Researcher: A binder for this site has to cover greasy side chains while satisfying the hydroxyls and charges scattered among them. The target is a DUF302 domain-containing protein from a Bdellovibrionales bacterium, and the binder is a 93-residue minibinder.

The target sequence is: MKLLLTLLVAGMFNAPTAWSAAGLVSVASQNDVQRTVDLLKQKAKTFGFEVVLVLDNASKTKDKKHGKLLLLDNPKHEWPLLSKSDTIGVDLPLKVLTFADKEGQVWMTYMDPRSIAARHNVSDSDEAEKLADALSSLTLVAATGKRQN

The starting design is: STKELAEKLVRMLKEAIKNGQEKNEAVKNQVLKAIMEVHASLFDDYEEAGGDDKEQEKLLDLVLMMNRAYLNVNVDGDFKKALKIAEEVLAAV

This is the structural model for those sequences.
Amino acid sequence: MKLLLTLLVAGMFNAPTAWSAAGLVSVASQNDVQRTVDLLKQKAKTFGFEVVLVLDNASKTKDKKHGKLLLLDNPKHEWPLLSKSDTIGVDLPLKVLTFADKEGQVWMTYMDPRSIAARHNVSDSDEAEKLADALSSLTLVAATGKRQN
Amino acid sequence: STKELAEKLVRMLKEAIKNGQEKNEAVKNQVLKAIMEVHASLFDDYEEAGGDDKEQEKLLDLVLMMNRAYLNVNVDGDFKKALKIAEEVLAAV
């Protein structure tokens, strides 16, 4: 009896599978879309981000609750990257898409800032690593955070 | 407590390394879950330390260190680097 069934489900559920499709990172959220986005907005400044814009992203279900795109600015680490590349601005500010899949699992998806920098031939950049760490930590907080009443 | 969670994570990483389990997906997932628990607990401590700027700065640094431990395991399969980070965090809490 012991909850062995729970361990099987938990063991498979929780692989925060970095989908490595061209540098995309996907994080499974334990919260619904609105709560996940609210946590991203509430905690963004803690990790050095400002929320520039929130866009509703239509999904296959046409329910805007299934997808929201956040644009996140971090001038401290983005401006040095902009100074090193004429083209990297096409991929900035950073973006996090939050959506529910067909089975109701909520995901956050973003392009790894290290992959962005590499695509624009910015050699190993502390700024890109700091952006990646901050964005990964922000999305983990949003994925696991309890309501802040 | 954060200390108890960090102690558990350190033991789990040491055991996985000793038993050569770095490529075992079930063990990797258990380690990742334990890292996420420490990370979440540190962030809760960070928010509870409001009004103490030095303590908040220290705790946020620890949150970011645990995120690096997460990436070392999840992306690189490097349990030894994650252990070093977990031991540093445990010593600080």

Modeller: Both the structures and the binding outcomes here are computational estimates, and none has been measured. The starting design has no reliable predicted placement on the target, so its contacts are unknown.

Researcher: The first step is E47K, which reverses a charge in the binder's helix 2. How does it fare?

Modeller: It is predicted to bind worse than the start, which remains the best design so far. The lysine version has no reliable placement either, so contacts cannot explain the drop.

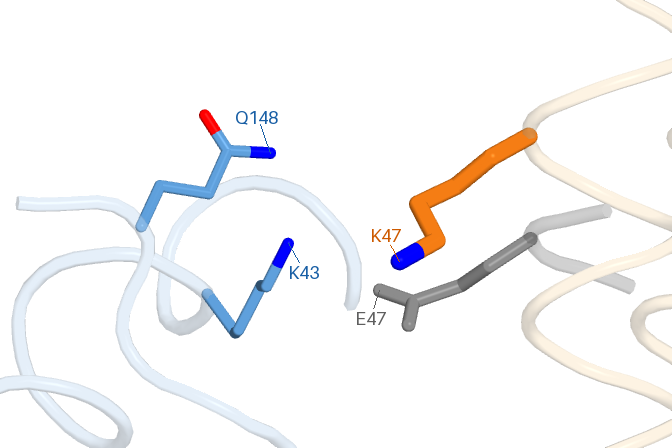
The E47K change, with the old side chain in gray, the new one in orange, and target K43 and Q148 in blue. Each close-up shows one of several predicted models, with close polar atoms joined by dashes; the discussion ignores those that don't recur across predictions.

Researcher: What about L60K, which puts a charge in place of a helix 3 leucine with no known partner?

Modeller: Predicted binding stays about level, so the leucine is kept. The lysine only grazes target T46, perhaps too lightly to matter.

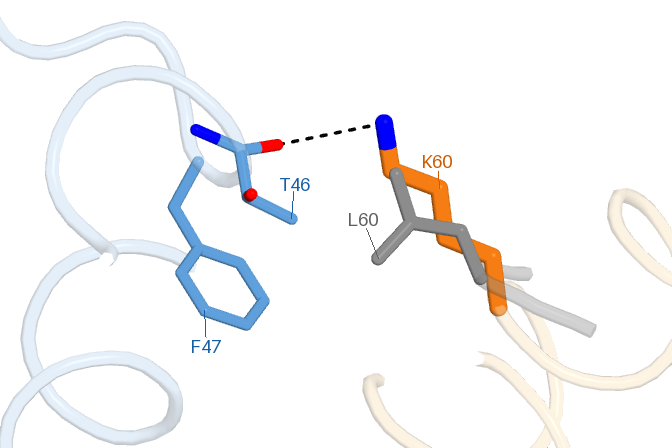
Binder change L60K beside target T46 and F47.

Researcher: N29T swaps one small polar side chain for another in helix 2. Does it register?

Modeller: It performs much like the start in silico and is not carried forward. Neither version settles convincingly on the target, leaving no contacts to compare.

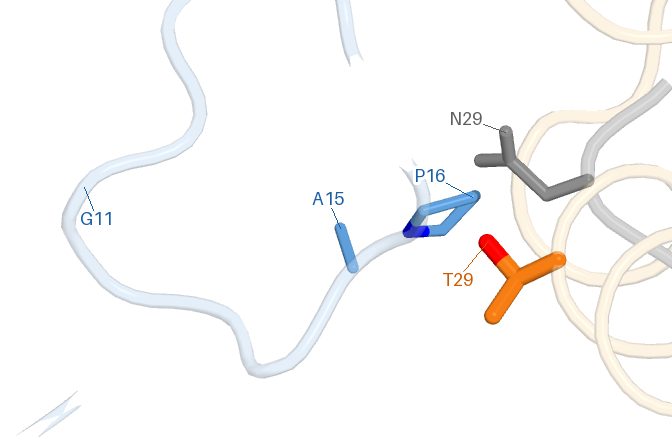
The N29T change with target G11, A15 and P16.

Researcher: Suppose F43L in helix 2 comes together with L64T in helix 3, again with the old contacts unknown.

Modeller: The pair underperforms the start in silico and is dropped. Both changes reduce nonpolar surface, but the placement is still uncertain and neither can be blamed alone.

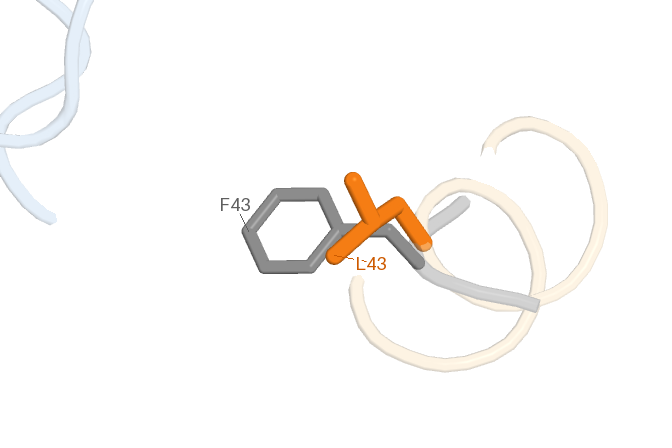
The F43L change, with the old binder laid onto the new pose and no target residue near enough to draw.

Researcher: And E47S, which removes the binder glutamate's charge and shortens the side chain?

Modeller: Serine is also predicted to bind worse, so the starting design stands. Without a dependable model of the complex, the cause stays open.

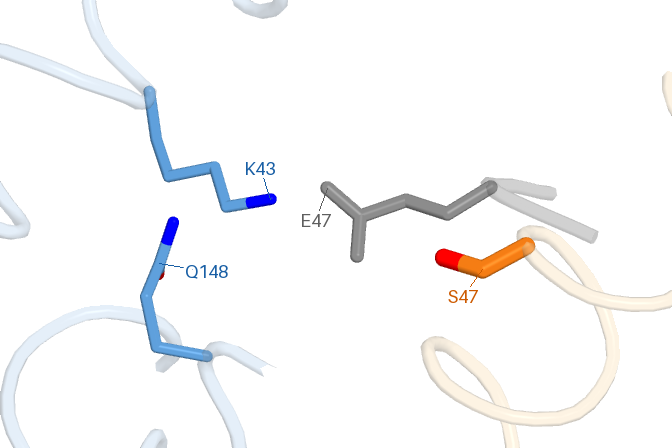
Binder change E47S with target K43 and Q148.

Researcher: Y70F and N74V come together in helix 3, removing a hydroxyl and an amide that have no established partners. What follows?

Modeller: This design is predicted to bind far better and becomes the best design so far. It now has a defined placement, with binder F70 against target A18, V27 and L140, and binder V74 against target A18 and W19. That patch is largely nonpolar, so the likely benefit is covering it without stripping water from polar groups. The credit belongs to the pair, and both are carried forward.

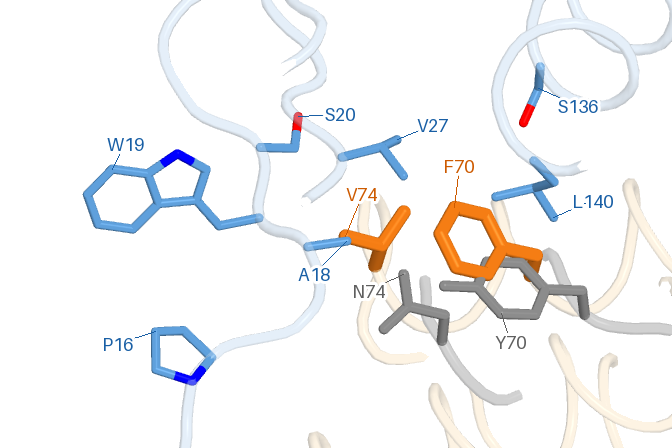
The Y70F and N74V changes among target residues including A18, W19, V27 and L140.

Researcher: In helix 2, binder H39 hydrogen-bonds to target S137 and lies against both it and L140. What does H39Y do?

Modeller: It underperforms the best design so far by a wide margin in silico, so histidine stays. Tyrosine bonds to the backbone of target S137, keeps both neighbours and reaches V141. Elsewhere, binder N67 gains a hydrogen bond to target D133, but binder K33, F43 and L64 lose their respective contacts with target T17, T46 and D133. The longer side chain may shift the binder enough to spoil the wider fit.

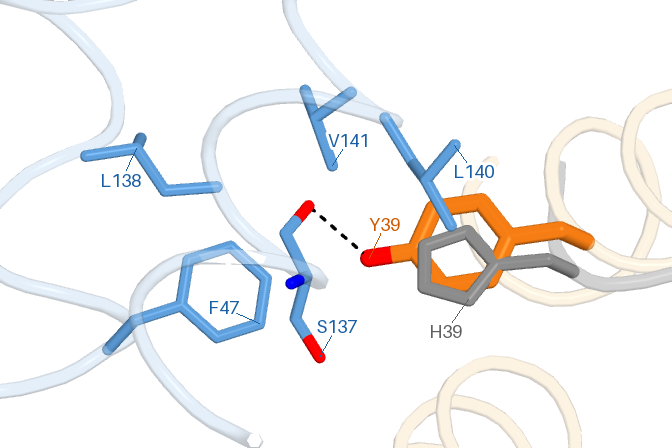
The H39Y change with target residues including S137, L140 and V141.

Researcher: Take A26D with L64I. Binder A26, in helix 2, has no consistent partner, while L64 rests on target F47 and D133.

Modeller: The prediction is essentially unchanged, and neither is kept. The aspartate meets target N14, and the isoleucine holds D133 but loses F47. Binder L60 replaces F43 in touching target T46, while binder N67 loses its packing against target D133 and binder V75 leaves target S20. These gains and losses may cancel.

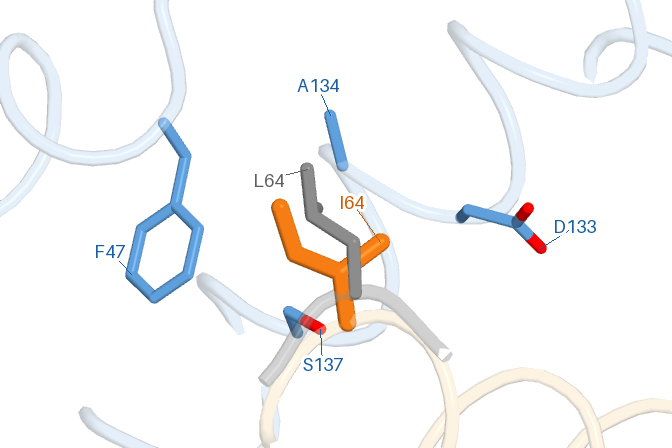
Binder change L64I with target F47, D133, A134 and S137.

Researcher: Binder N67, in helix 3, sits against target D133, S136 and S137 and hydrogen-bonds to S136. How does N67L compare?

Modeller: It is predicted to bind far worse and is discarded. The complex no longer has a trustworthy arrangement. Leucine's side chain cannot hydrogen-bond, and its branched bulk probably suits this close, polar stretch poorly.

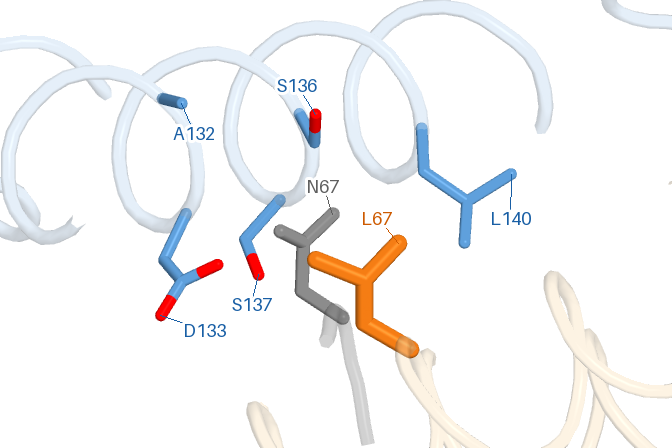
The N67L change with target residues including D133, S136 and S137.

Researcher: What about N29H with V74T? Binder N29 hydrogen-bonds to target T17, and binder V74 covers target A18 and W19.

Modeller: Together they underperform in silico, so both are left behind. Histidine touches target P16 and forms backbone-mediated hydrogen bonds with T17, while binder K33 loses contact with T17. Threonine keeps valine's neighbours but brings a hydroxyl to a nonpolar patch. That is a plausible cost, though it cannot be separated from the histidine's effect.

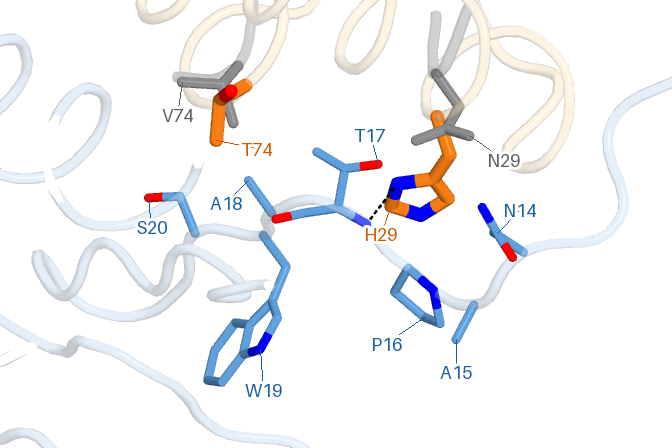
The N29H and V74T changes along target residues N14 to S20.

Researcher: Binder F43 lies against target K43, T46, F47 and V141. What happens with F43R?

Modeller: Far worse binding is predicted, and phenylalanine stays. With arginine, the binder has no clear seat on the target. The likely trouble is trading an aromatic ring for a positive charge beside hydrophobic residues and a lysine.

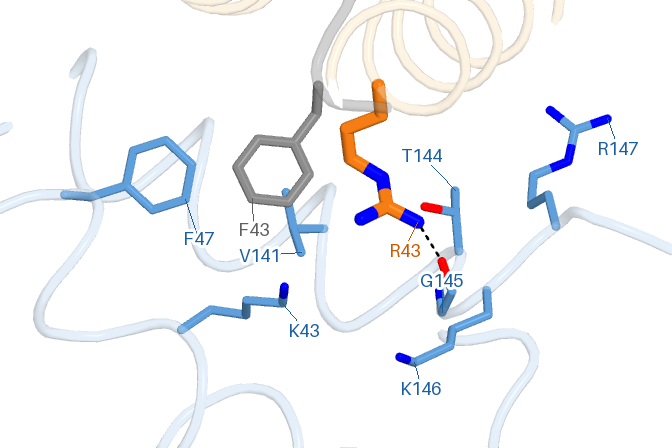
Binder change F43R with target residues including K43, F47 and V141.

Researcher: M66I alters a helix 3 residue that makes no lasting contact with the target. Does it matter?

Modeller: It outperforms the best design so far in silico and takes its place. Isoleucine makes no lasting target contact either, and binder N67 and V75 lose their packing against target D133 and S20, respectively. The contacts do not explain the gain; altered packing within the binder is only a possibility.

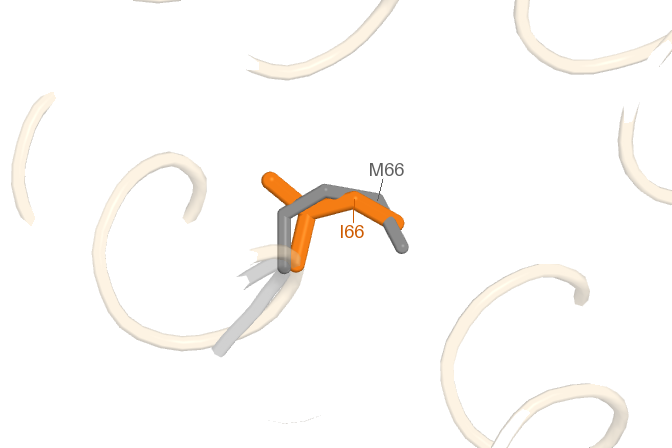
The M66I change, with no target residue close enough to be drawn.

Researcher: In that design, binder N67 hydrogen-bonds to target S136 and the backbone of D133, and touches S136 and S137. What does N67G give?

Modeller: Glycine is predicted to bind better and joins the best design so far. Its backbone hydrogen-bonds to target S136, and the backbone of binder V63 gains a bond to target S137. Binder R68 now meets target D133 and binder L71 meets target V25, although binder F43 loses target T46. Removing the side chain probably lets the helices approach more closely. That would fit leucine's result too: in a cramped polar spot, asparagine partly pays for its bulk with hydrogen bonds, and leucine cannot.

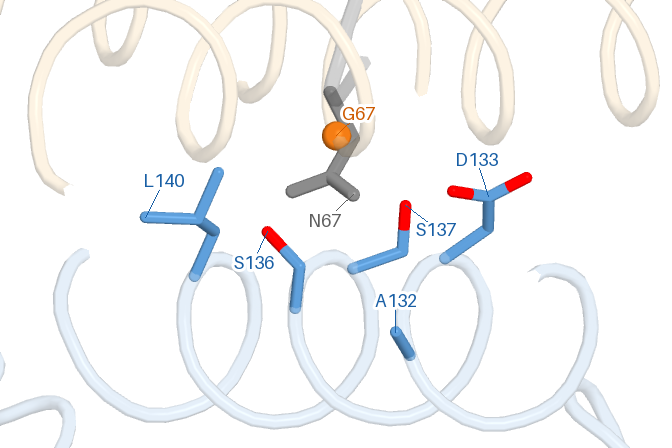
The N67G change with target A132, D133, S136, S137 and L140.

Researcher: Binder L32, in helix 2, leans on target T17. How does L32S fare?

Modeller: The two designs are roughly tied in silico, and leucine is retained. Serine only brushes T17, and binder L71 loses target V25, which suggests that neither contact is decisive.

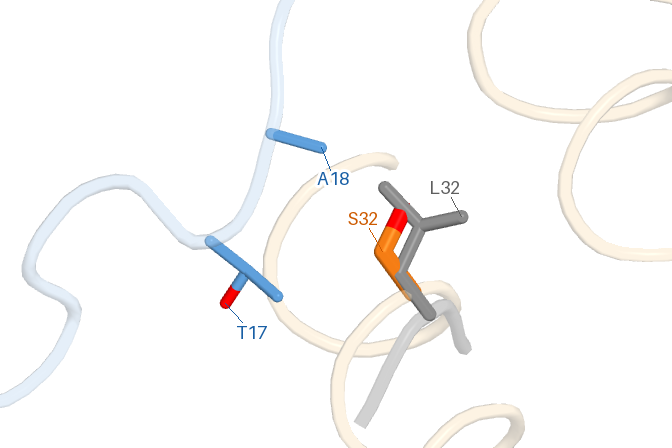
Binder change L32S near target T17 and A18.

Researcher: Binder L64 now touches only target F47. What about L64F?

Modeller: There is no appreciable difference in predicted binding, so leucine remains. The ring touches target F47, D133 and A134, while binder L60 shifts from target F47 to T46. The added coverage may simply be offset by that rearrangement.

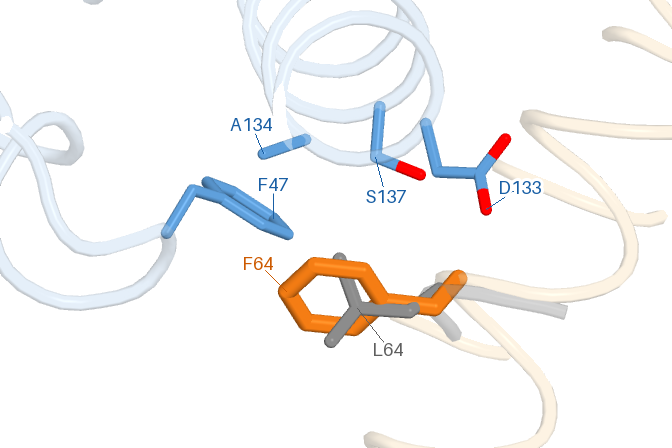
The L64F change with target F47, D133, A134 and S137.

Researcher: Binder E47 forms a salt bridge with target K43. What does E47L do?

Modeller: It is predicted to bind about as well, and is not adopted. Leucine scarcely reaches target K43, while binder L64 picks up target A134. The salt bridge seems dispensable here, perhaps because water competes for both charges. Lysine and serine at this position belong to designs with no defined placement, so their drops cannot be attributed to losing it.

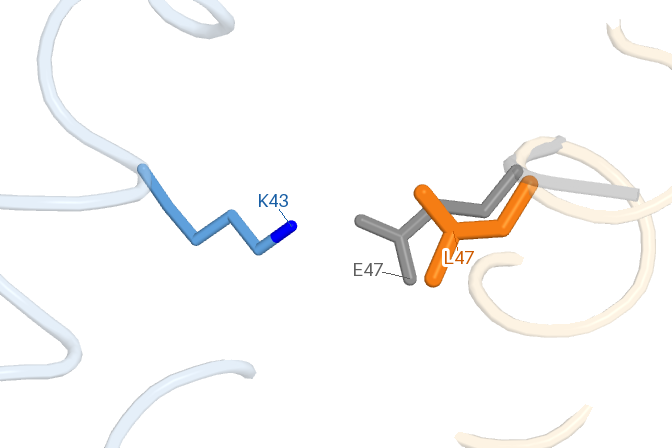
Binder change E47L beside target K43.

Researcher: Which design is the best overall?

Modeller: The one carrying M66I, N67G, Y70F and N74V. It is predicted to bind far better than the start, with a confidently modelled interface along helices 2 and 3.

Its sequence is: STKELAEKLVRMLKEAIKNGQEKNEAVKNQVLKAIMEVHASLFDDYEEAGGDDKEQEKLLDLVLMIGRAFLNVVVDGDFKKALKIAEEVLAAV

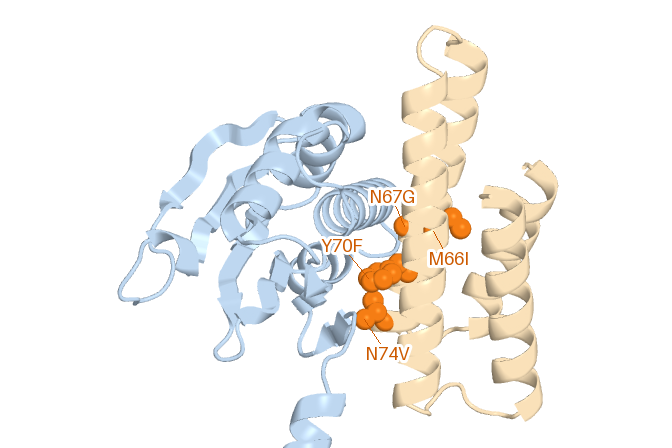
The whole final complex, with the target in pale blue, the binder in pale orange and the side chains that differ from the start as orange spheres.

Researcher: So what does this target want from a binder?

Modeller: The predictions favor nonpolar side chains at binder positions 70 and 74, where phenylalanine and valine together cover target A18, W19, V27 and L140. They favor glycine at 67, with the binder's backbone bonding to target S136 and S137, and isoleucine over methionine at 66, for reasons the contacts leave unclear. On helix 2, they favor histidine at 39 against target S137 and phenylalanine at 43 against target F47 and V141.

Around that core, binder N29 hydrogen-bonds to target T17, binder M36 covers target T17, L140 and T144, and binder L71 lies against target V25, R114, A132 and S136. Binder R68 and D76 form salt bridges with target D133 and R114, respectively, though no step isolates the value of these surrounding contacts. Binder positions 32, 47 and 64 tolerate the changes tried once the interface is defined.

The predictions argue against tyrosine at binder position 39, arginine at 43, leucine at 67 and, less certainly, a polar group at 74. Overall, they favor hydrophobic cover for the target's nonpolar patches, with very little bulk facing the serines between them.